The target is a phage integrase from Alphaproteobacteria: MPVSAPMPKPRMVKKTTKAPKAQPLMLSGALKRFVLDNPHASADTKKATQRAVDLFLQAFGDAPVSIIGGEKAGAFRDLLFSLPASLGKRKSSLTLEEEAQRAREEGLPTLSGKSVKNHMMRLSALWNQLHQREQITRNPWTGWNFENGQKTVRRSWTTKELALLASAS

The starting binder was this nanobody, numbered sequentially along its chain: EVQLLESGGGEVQPGGSLRLSCAASGFTLPDHNMSWYRQAPGKQREWVSVIAFLDFTWYAESVKGRFTISRDNAKNTLYLQMSSLRAEDTAVYYCAKFEYPYSRSSQYWGQGTLVTVKP

The predicted pose of the binder on its target:
Amino acid sequence: MPVSAPMPKPRMVKKTTKAPKAQPLMLSGALKRFVLDNPHASADTKKATQRAVDLFLQAFGDAPVSIIGGEKAGAFRDLLFSLPASLGKRKSSLTLEEEAQRAREEGLPTLSGKSVKNHMMRLSALWNQLHQREQITRNPWTGWNFENGQKTVRRSWTTKELALLASAS
Amino acid sequence: EVQLLESGGGEVQPGGSLRLSCAASGFTLPDHNMSWYRQAPGKQREWVSVIAFLDFTWYAESVKGRFTISRDNAKNTLYLQMSSLRAEDTAVYYCAKFEYPYSRSSQYWGQGTLVTVKP
Repeated sequence: MPVSAPMPKPRMVKKTTKAPKAQPLMLSGALKRFVLDNPHASADTKKATQRAVDLFLQAFGDAPVSIIGGEKAGAFRDLLFSLPASLGKRKSSLTLEEEAQRAREEGLPTLSGKSVKNHMMRLSALWNQLHQREQITRNPWTGWNFENGQKTVRRSWTTKELALLASAS
Repeated sequence: EVQLLESGGGEVQPGGSLRLSCAASGFTLPDHNMSWYRQAPGKQREWVSVIAFLDFTWYAESVKGRFTISRDNAKNTLYLQMSSLRAEDTAVYYCAKFEYPYSRSSQYWGQGTLVTVKP
């Protein structure tokens, strides 16, 4: 049985003087806009973008694109490197943390640098479009190293982000 | 069947505090990303805060430093502790559960609880 339906949106207030105060664009809304704005993008491009965004949303929840910065981009990269290469090939009830834990404990192959790079580049392409639309001021998805075991070259980790990758408690 | 029930709203003076609750049933709340949204009269629903199942929290700039999202695993309940309340915080507050894949799914919403900050 479906639970609650989406609540109706408030009616937009029109003003005749200055432009209205901008509403924060959520990452989930940015994905929906991307799909609508790119009707001619290949099905593979749309699916790959959707998958990368959905993985981020699963890990960190929905948030305004304007506050997703380098700390979260780096945390996402490192999470992706910890995920099993088989992720998404079978239905699973595990959270992403549980998938990463299983891969560690069972010694499973994890995502390749190429696979991690592909996810990060899909997010980078989305941010380039957001930048063109003036929804963000910088792209946090550029400049990362995708060789397994390589140091992060651009940003230091916060204690909270490191706890995410190590969280078994 | 997922159900979310908000409570704890009411009238408060500027500078005051309230704690909102969202009792969840039909799922284990700590295993999911959970959010608070609000909708003021005549405005679009706006995001307030999210707690990820790994305890990362994010806040809208307008509430950062004043609001704290948390949860109690034993009670399967999400909280929003609000302090230093202002007139612009007057709204109906909703909790929401994320459903995946997010791009094709609706979030689950509660009915909301009204917070009024009187001048």

All structures and binding outcomes described here were computed by a model, and none was measured.

The first mutant carried W58->V in CDR2. The tryptophan had rested against target F60, A63, I67, I68 and K72 and hydrogen-bonded to the F60 backbone. The mutant ranked lower than the starting design, which remained the parent sequence. It could not be placed reliably on the target, probably because valine is too short to span this largely hydrophobic patch and has no side-chain hydrogen-bond donor.

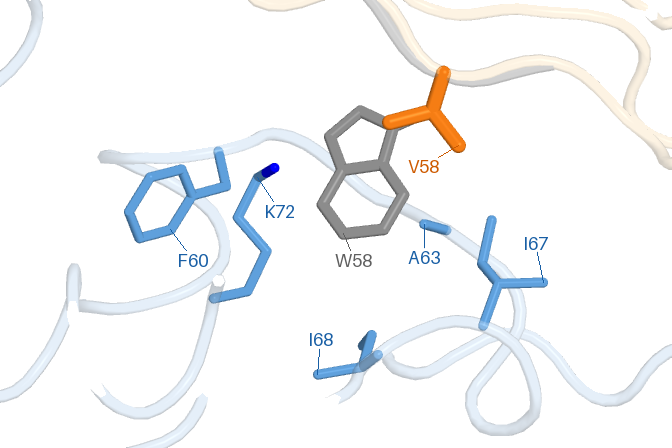
W58->V laid onto the parent's pose beside target F60, A63, I67, I68 and K72, with the old side chain gray, the new one orange and target residues blue. These views use one predicted model apiece and draw its polar contacts as dashes; the text goes by what most predictions agree on, which may be fewer bonds.

Next came L54->T, Y100->L and Y108->I. Binder L54 had touched target E97, Y100 had lain against target L57 and Q58 with a hydrogen bond to the L57 backbone, and Y108 had no lasting contact. The modelled interaction got weaker and the pose became uncertain. This mutant alone could not show which mutation was responsible.

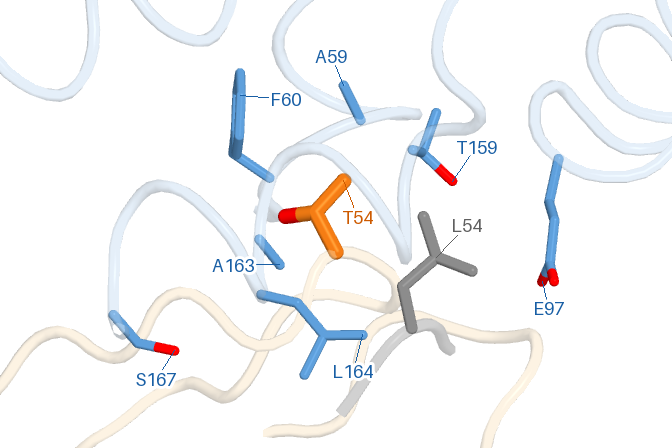
L54->T, with target residues including A59, F60 and E97.

Y100->L was then tried alone, removing the CDR3 tyrosine from target L57 and Q58. This also ranked lower, again without a dependable pose. Leucine keeps hydrophobic character but loses the ring and hydroxyl, so one or both probably mattered. This mutation could have been enough to explain the preceding result.

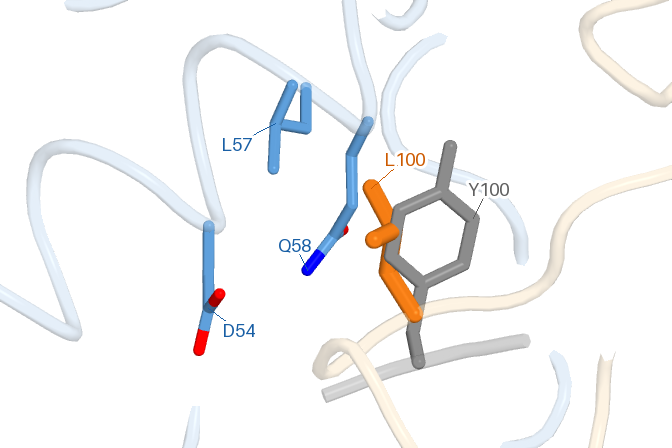
Y100->L beside target D54, L57 and Q58.

P101->R replaced a CDR3 proline that only grazed target D54. The mutant ranked higher and became the parent sequence. The arginine found no steady partner, but the pose shifted. Binder F53 gained a backbone-to-backbone hydrogen bond with target A59 and traded target T95 for L79. Binder F98 and Y102 lost contact with target D62 and S28, respectively, and binder D31 approached the like-charged target E98. The benefit seemed indirect: removing proline's backbone constraint may have let the nanobody settle differently.

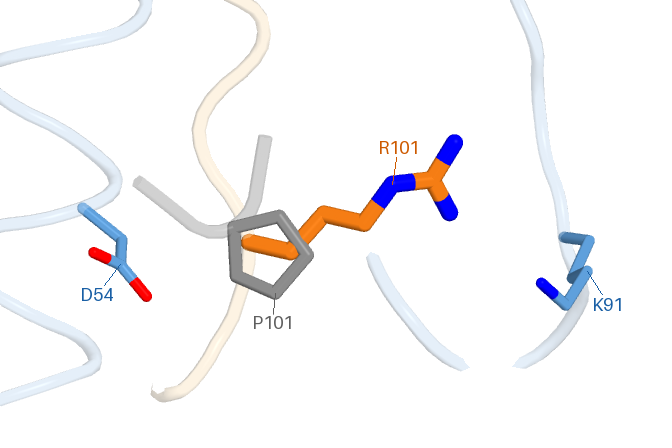
P101->R with target D54 and K91.

L54->N, F56->Y and Y102->E were made together. Binder L54 had touched target E97, F56 had leaned on target F60, K72 and A75, and Y102 had brushed target D54. The modelled interaction got much weaker, and no clear pose emerged. A glutamate near the acidic target D54 may have been repelled, although the added polarity in CDR2 was also a candidate.

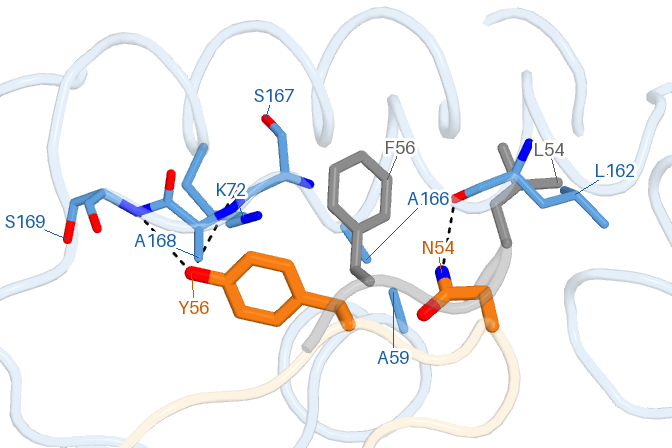
F56->Y and L54->N, with target residues including A59 and K72.

Another mutant combined N33->L, A52->N and Y100->H. In CDR1, N33 had hydrogen-bonded to the backbone of target L57 and Q58 and touched G61. Binder A52 had sat against target F60, and Y100 against target L57. This combination ranked far lower and had no trustworthy placement. Leucine cannot make asparagine's side-chain hydrogen bonds, and the other mutations put polar groups against hydrophobic residues, so any of them could have contributed.

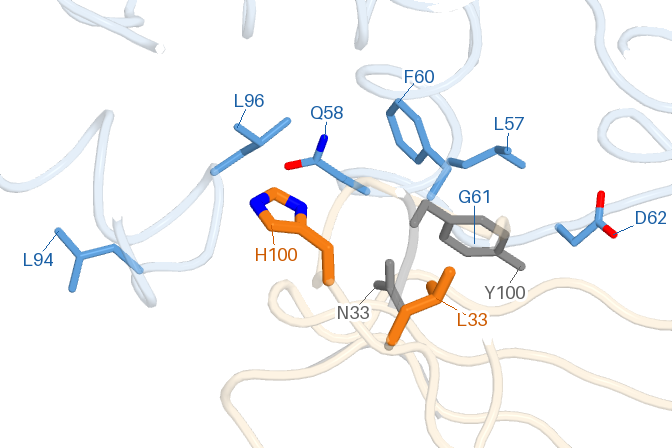
N33->L and Y100->H laid onto the parent's pose, near target L57, Q58, F60 and G61.

S105->V altered a CDR3 serine with no persistent target contact. The ranking was essentially unchanged, and the parent sequence was kept. Valine found no partner either, which suggested that this position lay outside the working interface.

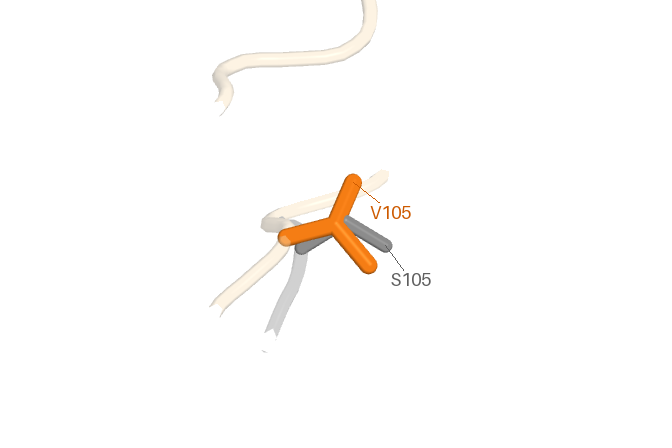
S105->V, with the parent laid onto the mutant's pose and no target residue near enough to draw.

W58->A, Y100->I and R101->Y followed. Binder W58 had covered target F56, F60, A63, I67, I68 and K72, Y100 had touched target L57, and R101 had no regular partner. The mutant ranked much lower, with its pose unresolved. That fitted the earlier single mutations, in which a smaller aliphatic residue at either 58 or 100 had weakened the modelled interaction.

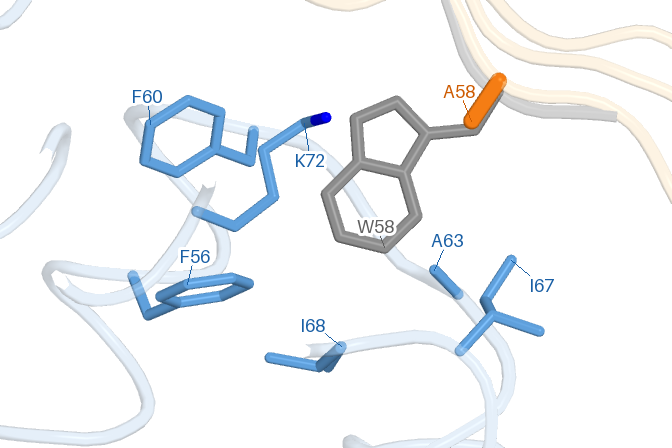
W58->A laid onto the parent's pose, facing target F56, F60, A63, I67, I68 and K72.

F56->H exchanged the CDR2 ring that had lain against target F60, K72 and A75. The modelled interaction held about steady, and the mutation was not carried forward. Histidine still reached target F60 and K72, though not A75, so a smaller, more polar ring apparently sufficed.

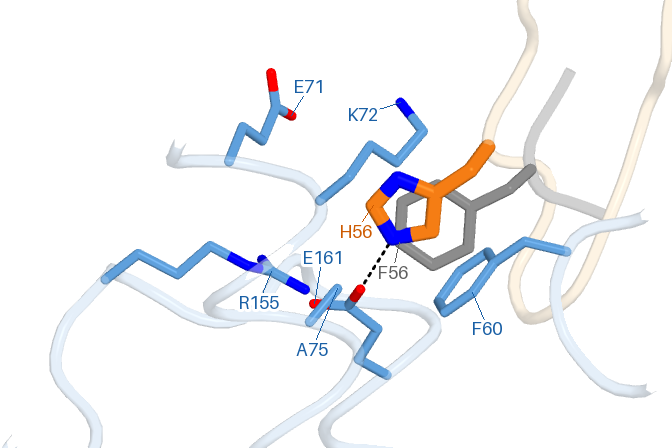
F56->H, with target residues including F60, E71, K72 and A75.

D31->N, F53->Y and Y102->R changed one residue in each CDR. Binder D31 had pressed against the like-charged target E98. Binder F53 had contacted target A59, F60, L79 and E97, and Y102 had skimmed target D54. The modelled interaction got much stronger, making this mutant the parent sequence. Binder N31 now touched target T95, Y53 kept the phenylalanine's contacts and backbone bond, and R102 hydrogen-bonded to the backbone of target G88. Framework R45 and E46 also reached target Q23, and binder F56 reached target E71. Relief of charge repulsion near target E98 was a plausible cause, but no mutation was tested separately.

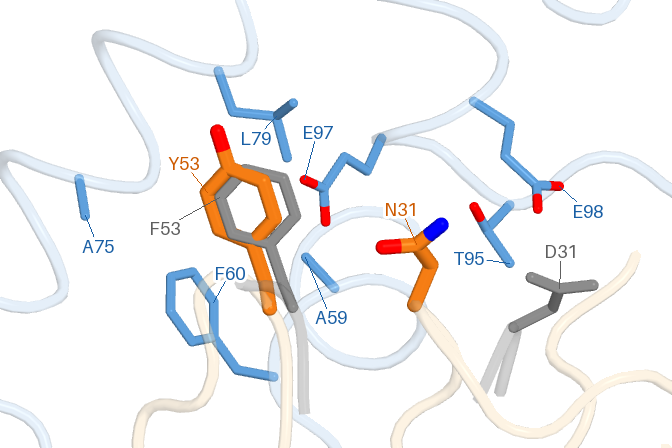
F53->Y and D31->N among target A59, F60, L79, T95, E97 and E98.

The next mutant carried N31->M, A52->W and W58->E. Binder N31 had touched target T95, A52 target F60, and W58 the patch around target F60 and I67. It ranked far lower, and the model could not settle on a pose. Tryptophan probably crowded the space that alanine had occupied, while glutamate would have put a charge on a mostly nonpolar surface.

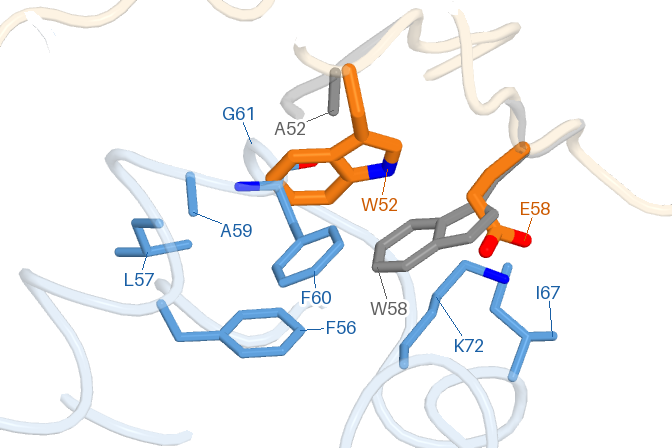
W58->E and A52->W laid onto the parent's pose, with target residues including F56, F60, I67 and K72.

N33->R, W58->T and Y100->S were introduced together. Binder N33 had bonded to the backbone of target L57 and Q58, Y100 had rested on those same residues, and W58 had covered the target F60 patch. A much weaker modelled interaction resulted, with no reliable geometry. Losing both large aromatics was a likely cause, which left the effect of the arginine unknown.

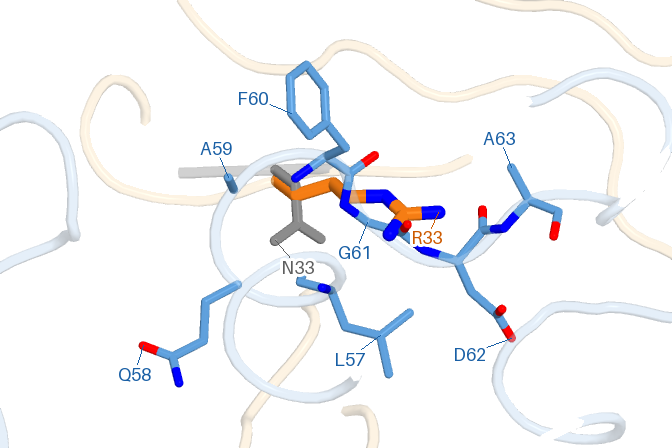
N33->R laid onto the parent's pose along target L57 through A63.

F56->Y, W58->H and Q107->H came next. Binder F56 had contacted target F60, E71, K72 and A75, W58 had filled the adjoining patch, and Q107 had no stable contact. The mutant ranked far below the parent sequence and could not be positioned with confidence. Histidine may have been too small and polar to stand in for W58, although the other mutations could have shared the blame.

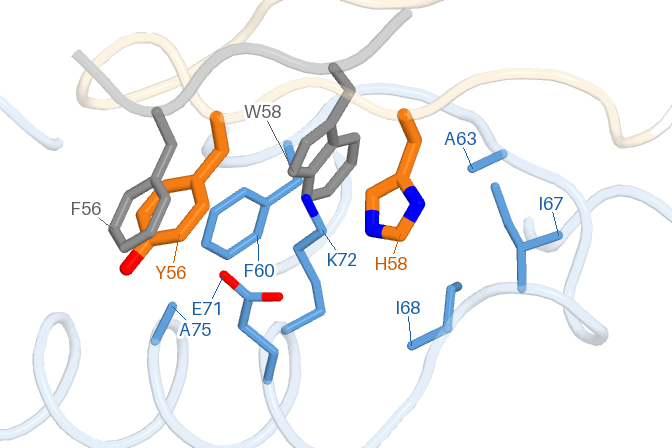
W58->H and F56->Y near target F60, I67, E71, K72 and A75.

Y53->L, Y59->I and R101->Y were then combined. Binder Y53 had lain against target A59, F60, L79 and E97, with a backbone bond to A59. Binder Y59 had only grazed target I67, and R101 target D54 and S92. The modelled interaction got far weaker. Binder L53 kept target L79 and E97 but lost A59, F60 and the backbone bond, while I59 and Y101 made only glancing contacts. Binder W58 gained a bond to the target F60 backbone, but binder N33, E46 and F56 lost target F60, Q23 and E71, respectively. These changes suggested, without proving, that a ring at 53 helped seat CDR2.

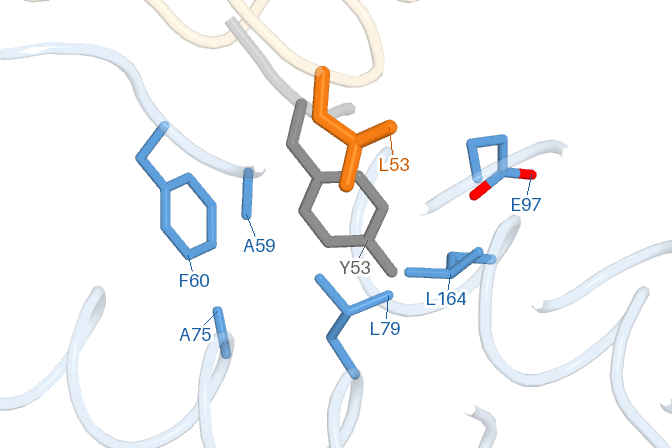
Y53->L, with target residues including A59, F60, L79 and E97.

Another mutant brought together L54->R, F56->M and S103->G. Binder L54 had scarcely reached target E97, F56 had contacted target F60, E71, K72 and A75, and S103 had no steady partner. It ranked higher and took over as the parent sequence. Binder R54 formed a salt bridge with target E97, despite lying near the positive target R104. Binder M56 kept target E71 and A75, and the G103 backbone hydrogen-bonded to target D54. The new charge pair and a more flexible CDR3 were both reasonable explanations.

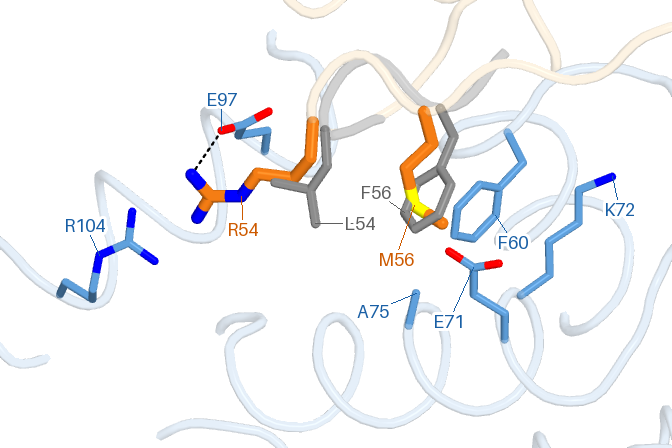
F56->M and L54->R with target F60, E71, K72, A75, E97 and R104.

N33->A, M56->H and R101->K followed. Binder N33 had bonded to the backbone of target L57 and Q58, M56 had touched target E71 and A75, and R101 by now bonded to the backbone of target S92 and L94. The ranking hardly moved, so the parent sequence stayed. Binder A33 and K101 made only light contacts, H56 touched target F60 and K72, and the R102 backbone gained a bond to target D54. The lost hydrogen bonds were perhaps worth less than they looked, or were offset by the new contacts.

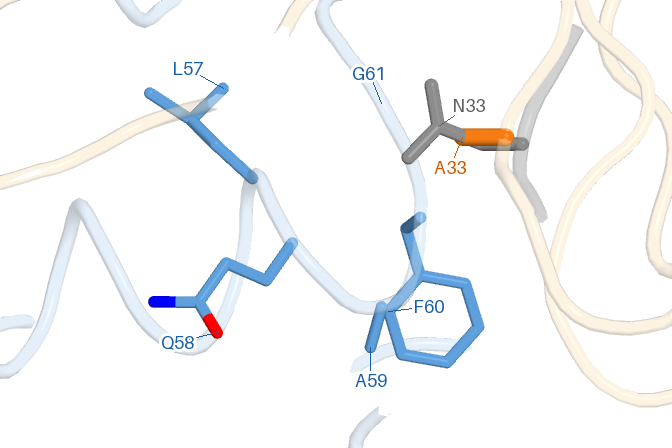
N33->A beside target L57 through G61.

V50->Y changed a CDR2 valine that had lightly touched target F60, G61 and D62. The modelled interaction became much weaker, leaving no credible pose. The valine probably sat in a gap too narrow for tyrosine, since a light contact need not mean spare room.

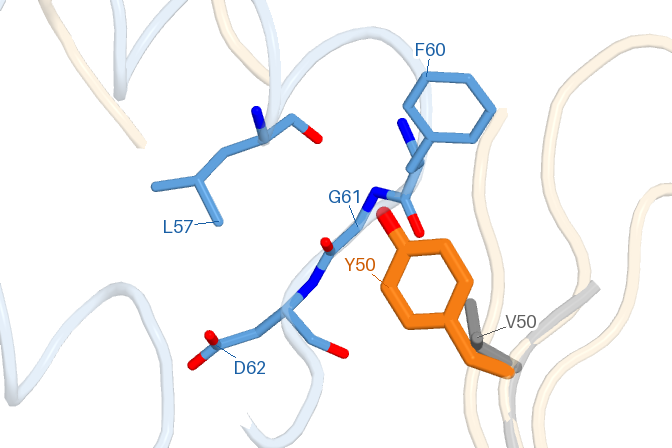
V50->Y laid onto the parent's pose, near target L57, F60, G61 and D62.

Q107->L replaced a CDR3 glutamine that had no sustained contact with the target. This mutant ranked far lower. Leucine made no steady contact either, yet hydrogen bonds disappeared between binder Y100 and target Q58, binder R101 and target S92, and binder G103 and target D54. Binder M56 and Y100 gained contacts with target F60 and D54, respectively. Direct contacts at 107 did not explain the result, though the glutamine may have supported the shape of CDR3.

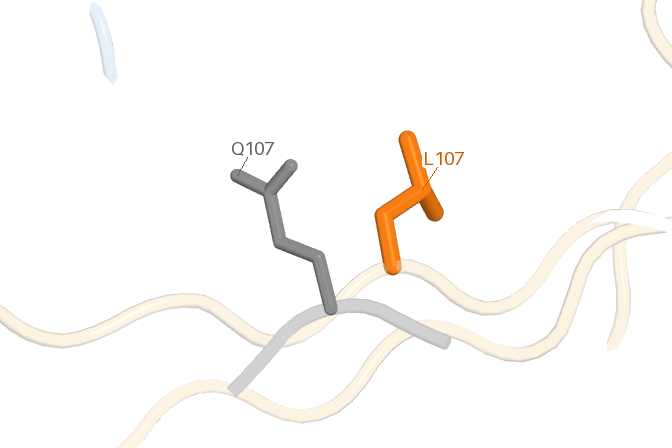
Q107->L, with no target residue close enough to draw.

The best design overall carried D31->N, F53->Y, L54->R, F56->M, P101->R, Y102->R and S103->G. It ranked far higher than the start and had a confidently predicted interface.

Its sequence was: EVQLLESGGGEVQPGGSLRLSCAASGFTLPNHNMSWYRQAPGKQREWVSVIAYRDMTWYAESVKGRFTISRDNAKNTLYLQMSSLRAEDTAVYYCAKFEYRRGRSSQYWGQGTLVTVKP

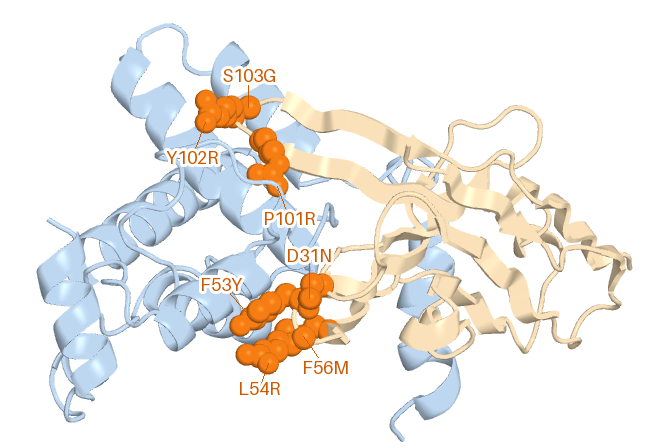
The whole final complex, with the target pale blue, the binder pale orange and the side chains that differ from the start as orange spheres.

The predictions favored a binder built around target L57 through A63 and the neighboring hydrophobic surface. Binder W58 covered target F60, I67 and K72, and Y100 lay on target L57 and Q58, with single mutations supporting a large aromatic at both positions. Less direct evidence favored a ring at binder 53, against target A59, F60 and L79. Framework W47 covered target M26, A63, P64 and I67 but was never varied. Small side chains suited binder 50 and probably 52, whereas 56 accepted phenylalanine, histidine or methionine.

Around that core, the predictions favored neutral N31 and positive R54 on the binder, facing the acidic target E98 and E97, although both arrived with other mutations. They also favored a CDR3 with arginine rather than proline at 101, able to hydrogen-bond to target D54 and the backbone of target S92 and L94. Binder N33 bonded to the target backbone but appeared replaceable in one combination. The changes to avoid, by these predictions, were shrinking binder W58 or Y100, adding bulk at 50, replacing Q107 with leucine and, more tentatively, placing acidic side chains near target D54 or E98.